A nanobody against a NUDIX family hydrolase from Bacillota

Target hydrolase: MHFEEKGVDILKKSGEKAKKWIIENSVMADEDNRNLDCGFSRGDKWFRFRVGAIIIEEEKILFVRNRREEFYYTVGGGVRLGETSEEAIEREVYEETGLKYEVDRIAFIHEYFFNLRVDDIRRECQEISFYYLMKPMGRCMEITKESRTLGVREEFHWLALKELEKYEGYPEFLHEMIKNVRDDKRVGHLVTRRVEM

Starting nanobody, numbered sequentially like the target: EVQLQESGGGLVQAGGSLRLSCAASGSISGAISMGWYRQAPGKQREVVAVIRSGGGTLYVDSVKGRFTISRDNAKNTVYLQMNSLKPEDTAVYYCNVRYYDFPPISEWGKGTLVTVSS

The two are predicted to dock like this:
Amino acid sequence: MHFEEKGVDILKKSGEKAKKWIIENSVMADEDNRNLDCGFSRGDKWFRFRVGAIIIEEEKILFVRNRREEFYYTVGGGVRLGETSEEAIEREVYEETGLKYEVDRIAFIHEYFFNLRVDDIRRECQEISFYYLMKPMGRCMEITKESRTLGVREEFHWLALKELEKYEGYPEFLHEMIKNVRDDKRVGHLVTRRVEM
Amino acid sequence: EVQLQESGGGLVQAGGSLRLSCAASGSISGAISMGWYRQAPGKQREVVAVIRSGGGTLYVDSVKGRFTISRDNAKNTVYLQMNSLKPEDTAVYYCNVRYYDFPPISEWGKGTLVTVSS
């Protein structure tokens, strides 16, 4: 399905579209498909369980790049009802990149509390994310598979860990935590609270 | 819901300075990052400077040492001090605030034109 808008300054609209997409689509699958994410959206409450992948090869981390807005973020997505979170992250990585990475171990558990205002309705949102360190395959593989978010083509980039501060990468806590993730076997527990005023 | 309005653009001679301001209609203290981007005629929008919630900054190489990003949470305002301006800096400058990680949710300003004459 192609959602590209042409001839319009979509940067002004992407923020509103992203808010609506997160609230309306991340926990509600296509009705024809009946795939349900592990989460809910009801009234002004929203919850999602998601996973993210930390994939390091040759001292570089794999990120998804948004060409329009120049940010980078980890591969991942929602956990579906009926699958484990390890199954979810291996599925998401394969679906998005075509690469069959296997989980090494869980590295971080992130509790995220935030509010979004869409169409004058303030939504109280909570998200729990498991971030998995993936077993290396040995080299930075080329990824030719295409992905789209909000109608915008996204690219895959291997960013050098030593230069990571040059990039707008997400989740933000990776900028601090990435250098020790391979050596520190403990699961990091992180809580982020973003309270809009 | 947070609305951003840039000001401070205009025509300036090469070597001059401008200070761009970006006023927000609401609190920006909860934002994960704030930034300035620019789009020159016929080119894609590019990052100029970003300030993160922890205070760290990022600058594109072409502006390092000449431009400074800052924020004032009490005034809900993000600034870009632009010194030693060059004709290559001519562009529409947009401010931006990001609120979420997957993917980041952005609010953008409407832009302010900076023209640097030689």
């Amino acid at each position: 399905m192609h959602f590209e808008e042409k001839g319009v300054d979509i940067l002004k609209k992407s923020g509103e579209k992203a808010k609506k997409w997160i609230i309306e689509n991340s926990v509600m699958a296509d009705e024809d498909n009946r795939n349900l994410d592990c989460g809910f959206s009801r009234g002004d409450k929203w919850f999602r369980f998601r996973v993210g992948a930390i994939i390091i090869e040759e001292e570089k981390i794999l990120f998804v790049r948004n060409r329009r807005e120049e940010f980078y973020y980890t591969v991942g997505g929602g956990v579906r009802l009926g699958e484990t979170s390890e199954e979810a992250i291996e599925r998401e990585v394969y679906e998005e990149t075509g690469l069959k990475y296997e989980v090494d171990r869980i590295a971080f558990i992130h509790e995220y509390f935030f509010n979004l205002r869409v169409d004058d309705i303030r939504r109280e949102c909570q998200e729990i994310s498991f971030y998995y360190l993936m077993k290396p395959m040995g080299r930075c593989m080329e990824i030719t598979k295409e992905s789209r978010t909000l109608g915008v083509r996204e690219e895959f980039h291997w960013l050098a860990l030593k230069e990571l501060e040059k990039y707008e990468g997400y989740p933000e806590f990776l900028h601090e935590m990435i250098k020790n993730v391979r050596d520190d076997k403990r699961v990091g527990h992180l809580v982020t609270r973003r309270v809009e005023m | 819901e947070v609305q951003l309005q840039e000001s401070g653009g205009g025509l300036v001679q090469a070597g001059g300075s401008l200070r761009l301001s970006c006023a927000a209609s609401g609190s920006i203290s909860g934002a994960i990052s704030m930034g300035w981007y620019r789009q020159a005629p016929g080119k894609q929008r590019e990052v100029v400077a970003v300030i993160r919630s922890g205070g760290g900054t990022l600058y594109v190489d072409s502006v390092k040492g000449r431009f400074t990003i800052s924020r004032d949470n009490a005034k809900n305002t993000v600034y870009l001090q632009m010194n030693s301006l060059k004709p290559e800096d001519t562009a529409v400058y947009y401010c931006n605030v990001r609120y979420y990680d997957f993917p980041p949710i952005s609010e953008w300003g409407k832009g302010t034109l900076v023209t640097v004459s030689s």

Every structure and every effect on binding described here was computed, and none was measured.

The first mutant was R52Y + R98E. The nanobody's R52, in CDR2, had hydrogen-bonded to the target's H175 and Y167 backbone, while R98, in CDR3, had formed salt bridges with the target's E69 and E168. The pair was predicted to destabilize the complex severely, and no reliable binding mode emerged. A glutamate facing those target glutamates would probably be repelled, although neither replacement was tested alone. The starting design remained the template, the best design so far, from which each mutant was made.

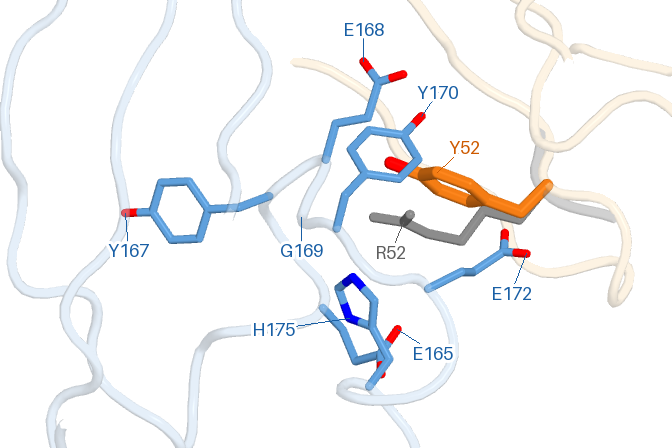
R52Y laid onto the template's pose near Y167, E172 and H175, with the old side chain gray, the new one orange and target residues blue. Only one of the repeated predictions is pictured each time, with dashes for its possible hydrogen bonds; the description keeps to bonds found in a majority of the models.

P103G replaced a CDR3 proline that had rested against the target's F71 and Y73. It was expected to help and became the template. The glycine only grazed F71, but the nanobody shifted: its D101 gained a salt bridge with the target's R194 and its F102 met the target's Y170, while its Y37 lost a hydrogen bond to E168. A more flexible loop may have allowed this rearrangement.

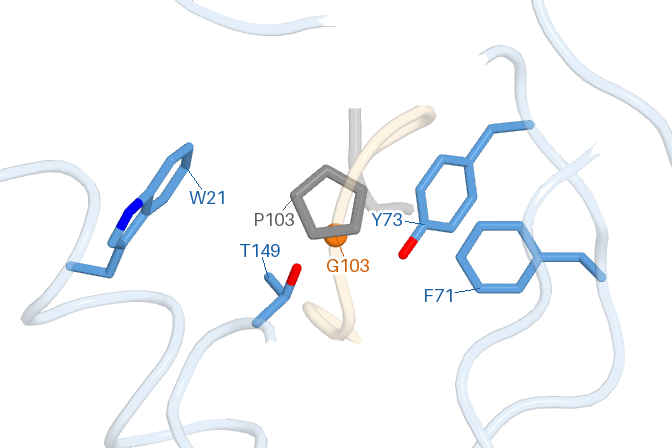
P103G with the target's W21, F71, Y73 and T149.

R98P removed the CDR3 arginine that paired with the target's E69 and E168 and leaned on F71. The prediction was a large loss of stability, with no credible pose. Proline has no charge and restricts the backbone. Together with the first mutant, this suggested that the acidic patch needed a positive partner here.

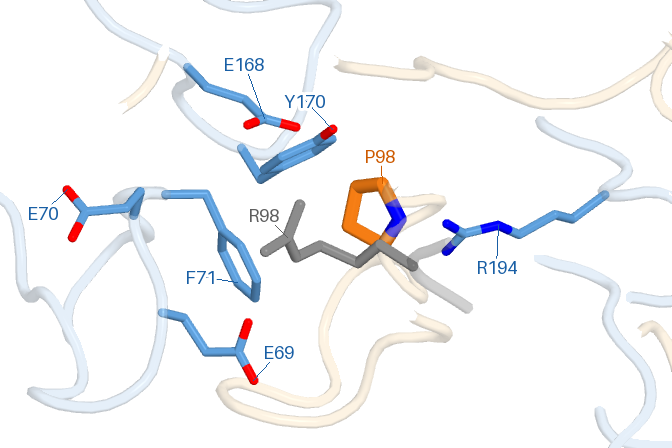
R98P with the target's E69, F71, E168 and Y170.

In I32L + G54S, the old CDR1 isoleucine had lain against the target's Y170 and R194, and the CDR2 glycine had made no lasting contact. This mutant was predicted to stabilize the complex, and both replacements were carried forward. L32 kept the same neighbors, S54 hydrogen-bonded to the target's E172, and the nanobody's Y37 regained its bond to E168. The serine hydroxyl offered a plausible explanation, but its contribution could not be separated from the leucine's.

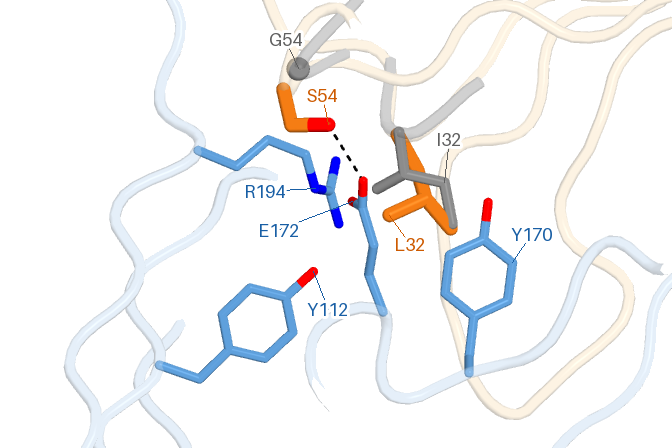
I32L + G54S with the target's Y170, E172 and R194.

G30N gave a side chain to a CDR1 position whose backbone hydrogen-bonded to the target's R194. Predicted binding was essentially unchanged, so the template stayed. The asparagine preserved that bond, added one to the target's N115 backbone and touched E196. Extra contacts evidently did not guarantee a gain.

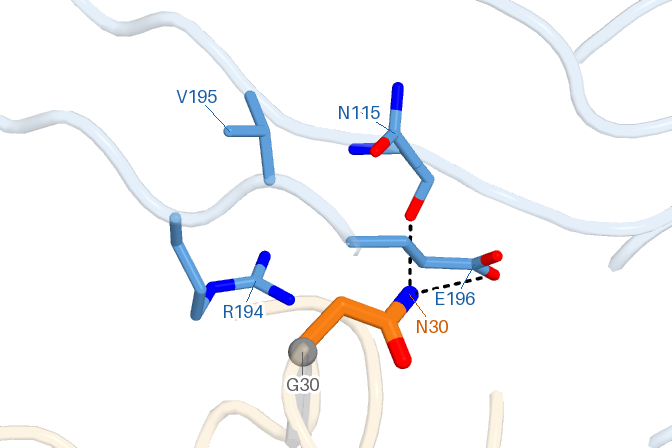
G30N with the target's N115, R194, V195 and E196.

V50R + S106D altered a CDR2 valine lying against the target's E168 and a CDR3 serine hydrogen-bonded to its E69. The combination was expected to hurt badly. The new arginine did form a salt bridge with E168, but the aspartate put a negative charge beside E69, and the nanobody's Y37 lost its bond to E168. Repulsion at 106, crowding at 50, or both could have been responsible.

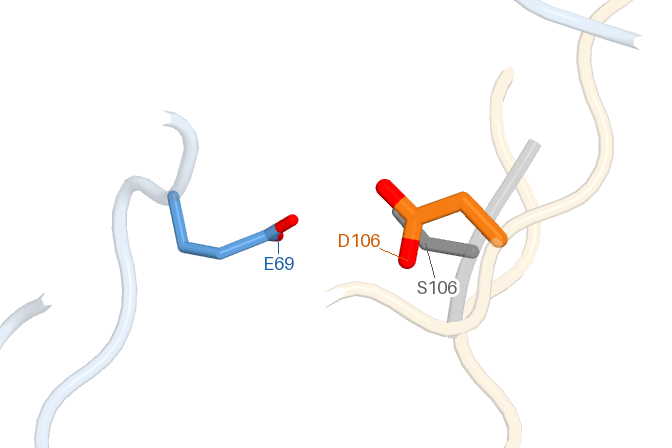
S106D with the target's E69.

A31W + S33Q changed CDR1, where the alanine had brushed the target's R194 and the serine had hydrogen-bonded to its E168. Strong destabilization was predicted, and the nanobody could not be placed with confidence. Both new side chains were larger, so either may have outgrown the available space.

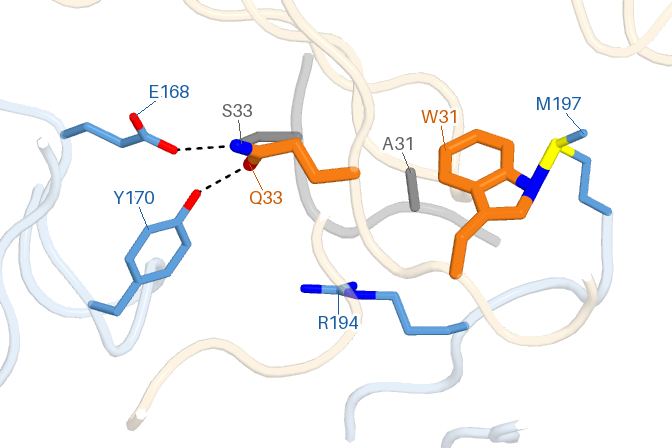
A31W + S33Q with the target's E168, Y170 and R194.

G30N + P104F combined the replacement of the CDR1 glycine, backbone-bonded to the target's R194, with that of a CDR3 proline nestled against the target's E69, T149 and L150. It was expected to hurt considerably. N30 touched the target's V195 and E196, and F104 reached its I22 and L150, but the nanobody lost the D101 salt bridge with R194 and the F102 contact with Y170. Since G30N alone had been neutral, the phenylalanine was the likelier cause, perhaps by distorting the loop.

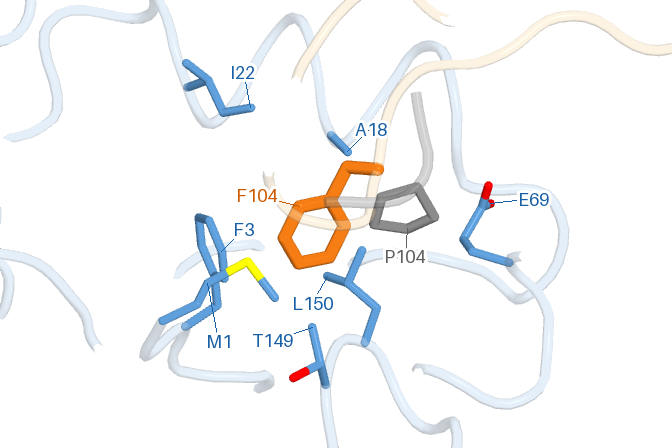
P104F with the target's I22, E69, T149 and L150.

A31S + S106Y replaced the CDR1 alanine at the edge of the target's R194 and the CDR3 serine bonded to its E69. The complex was predicted to be far less stable, and no dependable pose was found. Tyrosine retains a hydroxyl but holds it much farther out, which may not have suited E69. A cost from A31S could not be excluded.

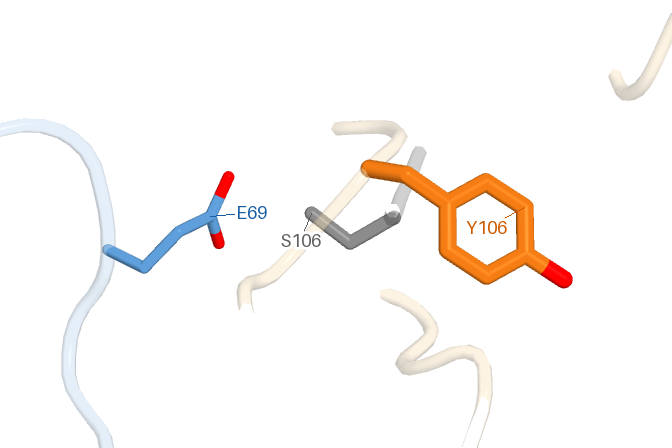
S106Y laid onto the template's pose beside the target's E69.

S33K exchanged the CDR1 serine that hydrogen-bonded to the target's E168 for a lysine. On its own, it was predicted to destabilize the complex greatly, leaving no trustworthy pose. A positive charge might seem ideal beside a glutamate, but this site probably needed a short side chain, a reading consistent with the earlier mutant containing S33Q.

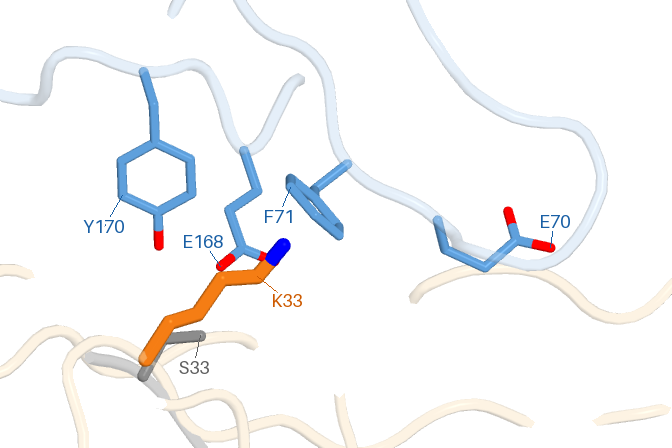
S33K laid onto the template's pose near the target's F71, E168 and Y170.

V50Y enlarged the CDR2 valine that sat against the target's E168. This was expected to hurt a great deal. The tyrosine still touched E168, while the nanobody's P104 lost contact with E69 and its S29 gained a backbone bond to the target's M197. These changes did not clearly explain the loss, though both tyrosine and arginine may have been too bulky here.

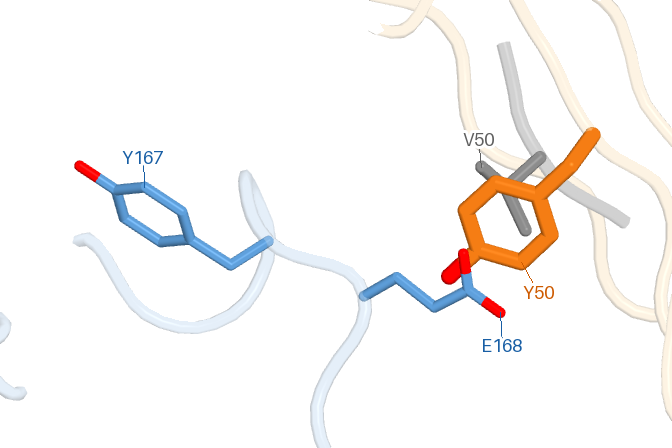
V50Y with the target's Y167 and E168.

S33T + S54V replaced the CDR1 and CDR2 serines that hydrogen-bonded to the target's E168 and E172, respectively. The predicted result was a much weaker complex with no convincing pose. Valine could not supply the bond to E172, and threonine's extra methyl group may have crowded position 33. Either could have caused the loss.

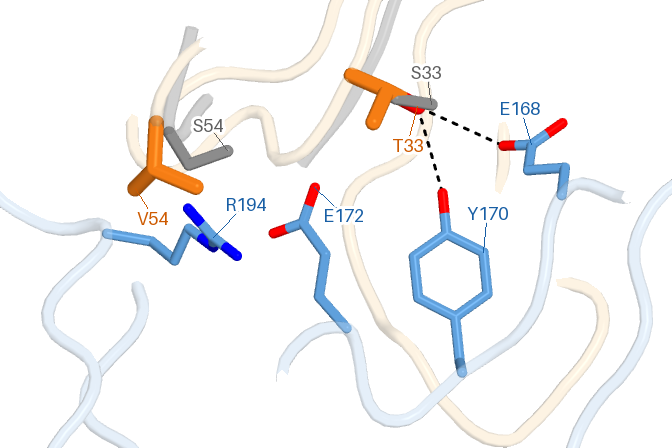
S33T + S54V with the target's E168, Y170 and E172.

I105G removed a CDR3 side chain that made only slight contact with the target's L116. It was predicted to destabilize the complex sharply. The glycine skimmed the target's G15 and E69, but larger changes appeared at the nanobody's D101, which lost Y112 and R194 and approached the target's like-charged E127. The isoleucine may therefore have mattered for holding the loop in shape.

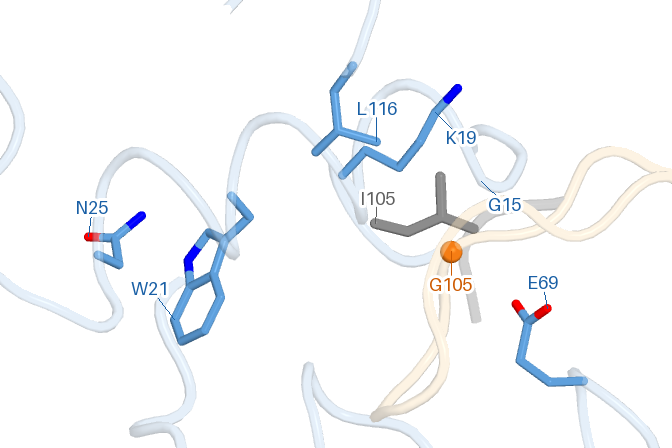
I105G with the target's G15, E69 and L116.

D101N + P104G changed two CDR3 residues. The aspartate had hydrogen-bonded to the target's Y112 and formed a salt bridge with R194, and the proline had lain against E69, T149 and L150. Together the replacements were expected to hurt severely. N101 touched the target's F71 and Y170 but kept neither polar interaction, and G104 made only glancing contacts. Lost charge and a slacker loop were both plausible causes.

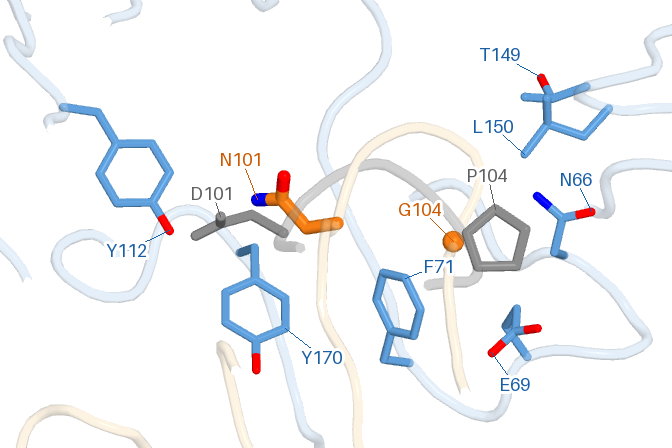
D101N + P104G with the target's E69, F71, Y112 and Y170.

G103P restored the original CDR3 proline in place of a glycine that lightly touched the target's N66, F71 and Y73. It was predicted to stabilize the complex and became the template. The pose shifted, and the proline now lodged against the target's A18, W21 and L150, a different site from its first one. The nanobody's E1 also gained a salt bridge with the target's K19, although its Y37 lost the bond to E168. Opposite replacements had thus each been favored, suggesting that the preference at 103 depended on the pose and on the intervening I32L + G54S.

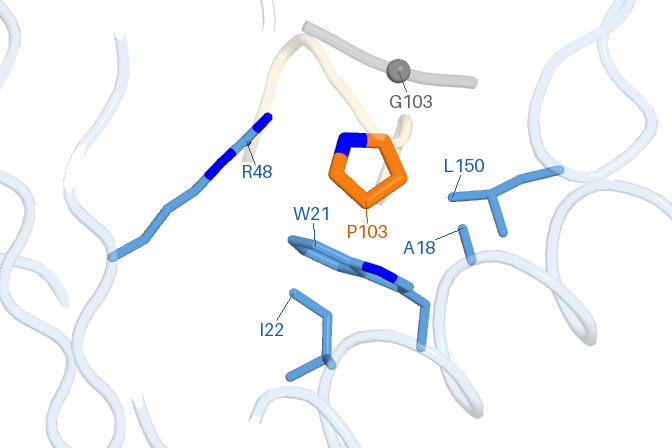
G103P with the target's A18, W21, I22 and L150.

G30N + R52L was made where the CDR1 glycine now only grazed the target's R194 and E196 and the CDR2 arginine rested on its E172. The pair was expected to help, and both replacements entered the template. N30 lay against the target's R194 and V195, L52 met its E168, and the nanobody's V47 backbone gained a hydrogen bond to E70. The earlier neutrality of G30N pointed toward the leucine, but the pose had since changed, so credit remained uncertain.

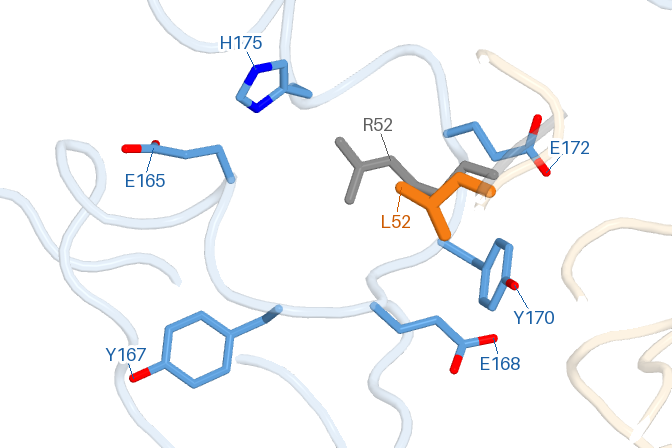
R52L with the target's Y167, E168, Y170 and E172.

N96L + Y100E replaced two CDR3 residues. The asparagine had scarcely reached the target's E69, whereas the tyrosine had sat among I22, W46, F114 and L116 and hydrogen-bonded to R48 and E127. A large destabilization was predicted, and the template stayed. L96 remained peripheral, while E100, in a shifted pose, bonded to the target's Y112 and R194 and kept only F114 of the old partners. Losing an aromatic ring from a largely hydrophobic pocket was the likelier cause, though it was not isolated.

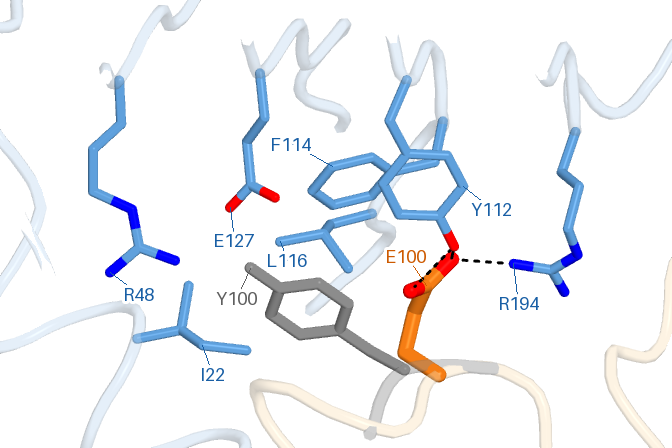
Y100E with the target's I22, R48, F114, L116 and E127.

The best design overall carried G30N + I32L + R52L + G54S, with proline back at 103. It was predicted to form a far more stable complex than the starting nanobody, with a confidently modelled interface.

Its sequence was: EVQLQESGGGLVQAGGSLRLSCAASGSISNALSMGWYRQAPGKQREVVAVILSSGGTLYVDSVKGRFTISRDNAKNTVYLQMNSLKPEDTAVYYCNVRYYDFPPISEWGKGTLVTVSS

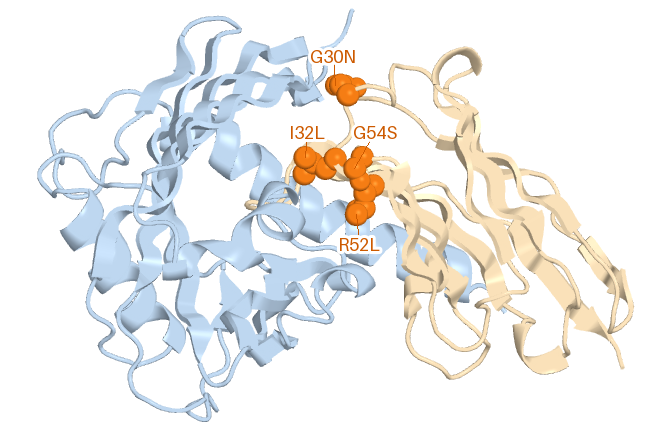
The whole final complex, with the target pale blue, the nanobody pale orange and side chains differing from the start as orange spheres.

The predictions favored an interface carried mainly by CDR3. The nanobody's R98 supplied a positive charge between the target's E69 and E168, and Y100 provided an aromatic ring and a hydroxyl for the pocket around F114, R48 and E127. D101 offered a negative charge, ultimately to the target's R50. The nonpolar run of F102, P103, P104 and I105 covered target residues including A18, W21, I22, F71, Y73 and L150, although the choice at 103 depended on context.

Around this core, the predictions favored small hydrogen-bonding serines at nanobody positions 33, 54 and 106, facing the target's E168, E172 and E69. Aliphatic side chains suited 32, against Y170, and 50 and 52, against E168. The models disfavored removing R98, lengthening the side chain at 33, adding bulk at 50 and stripping 105 to glycine. Less directly, from paired replacements, they argued against losing P104 or placing acidic side chains at 100 or 106.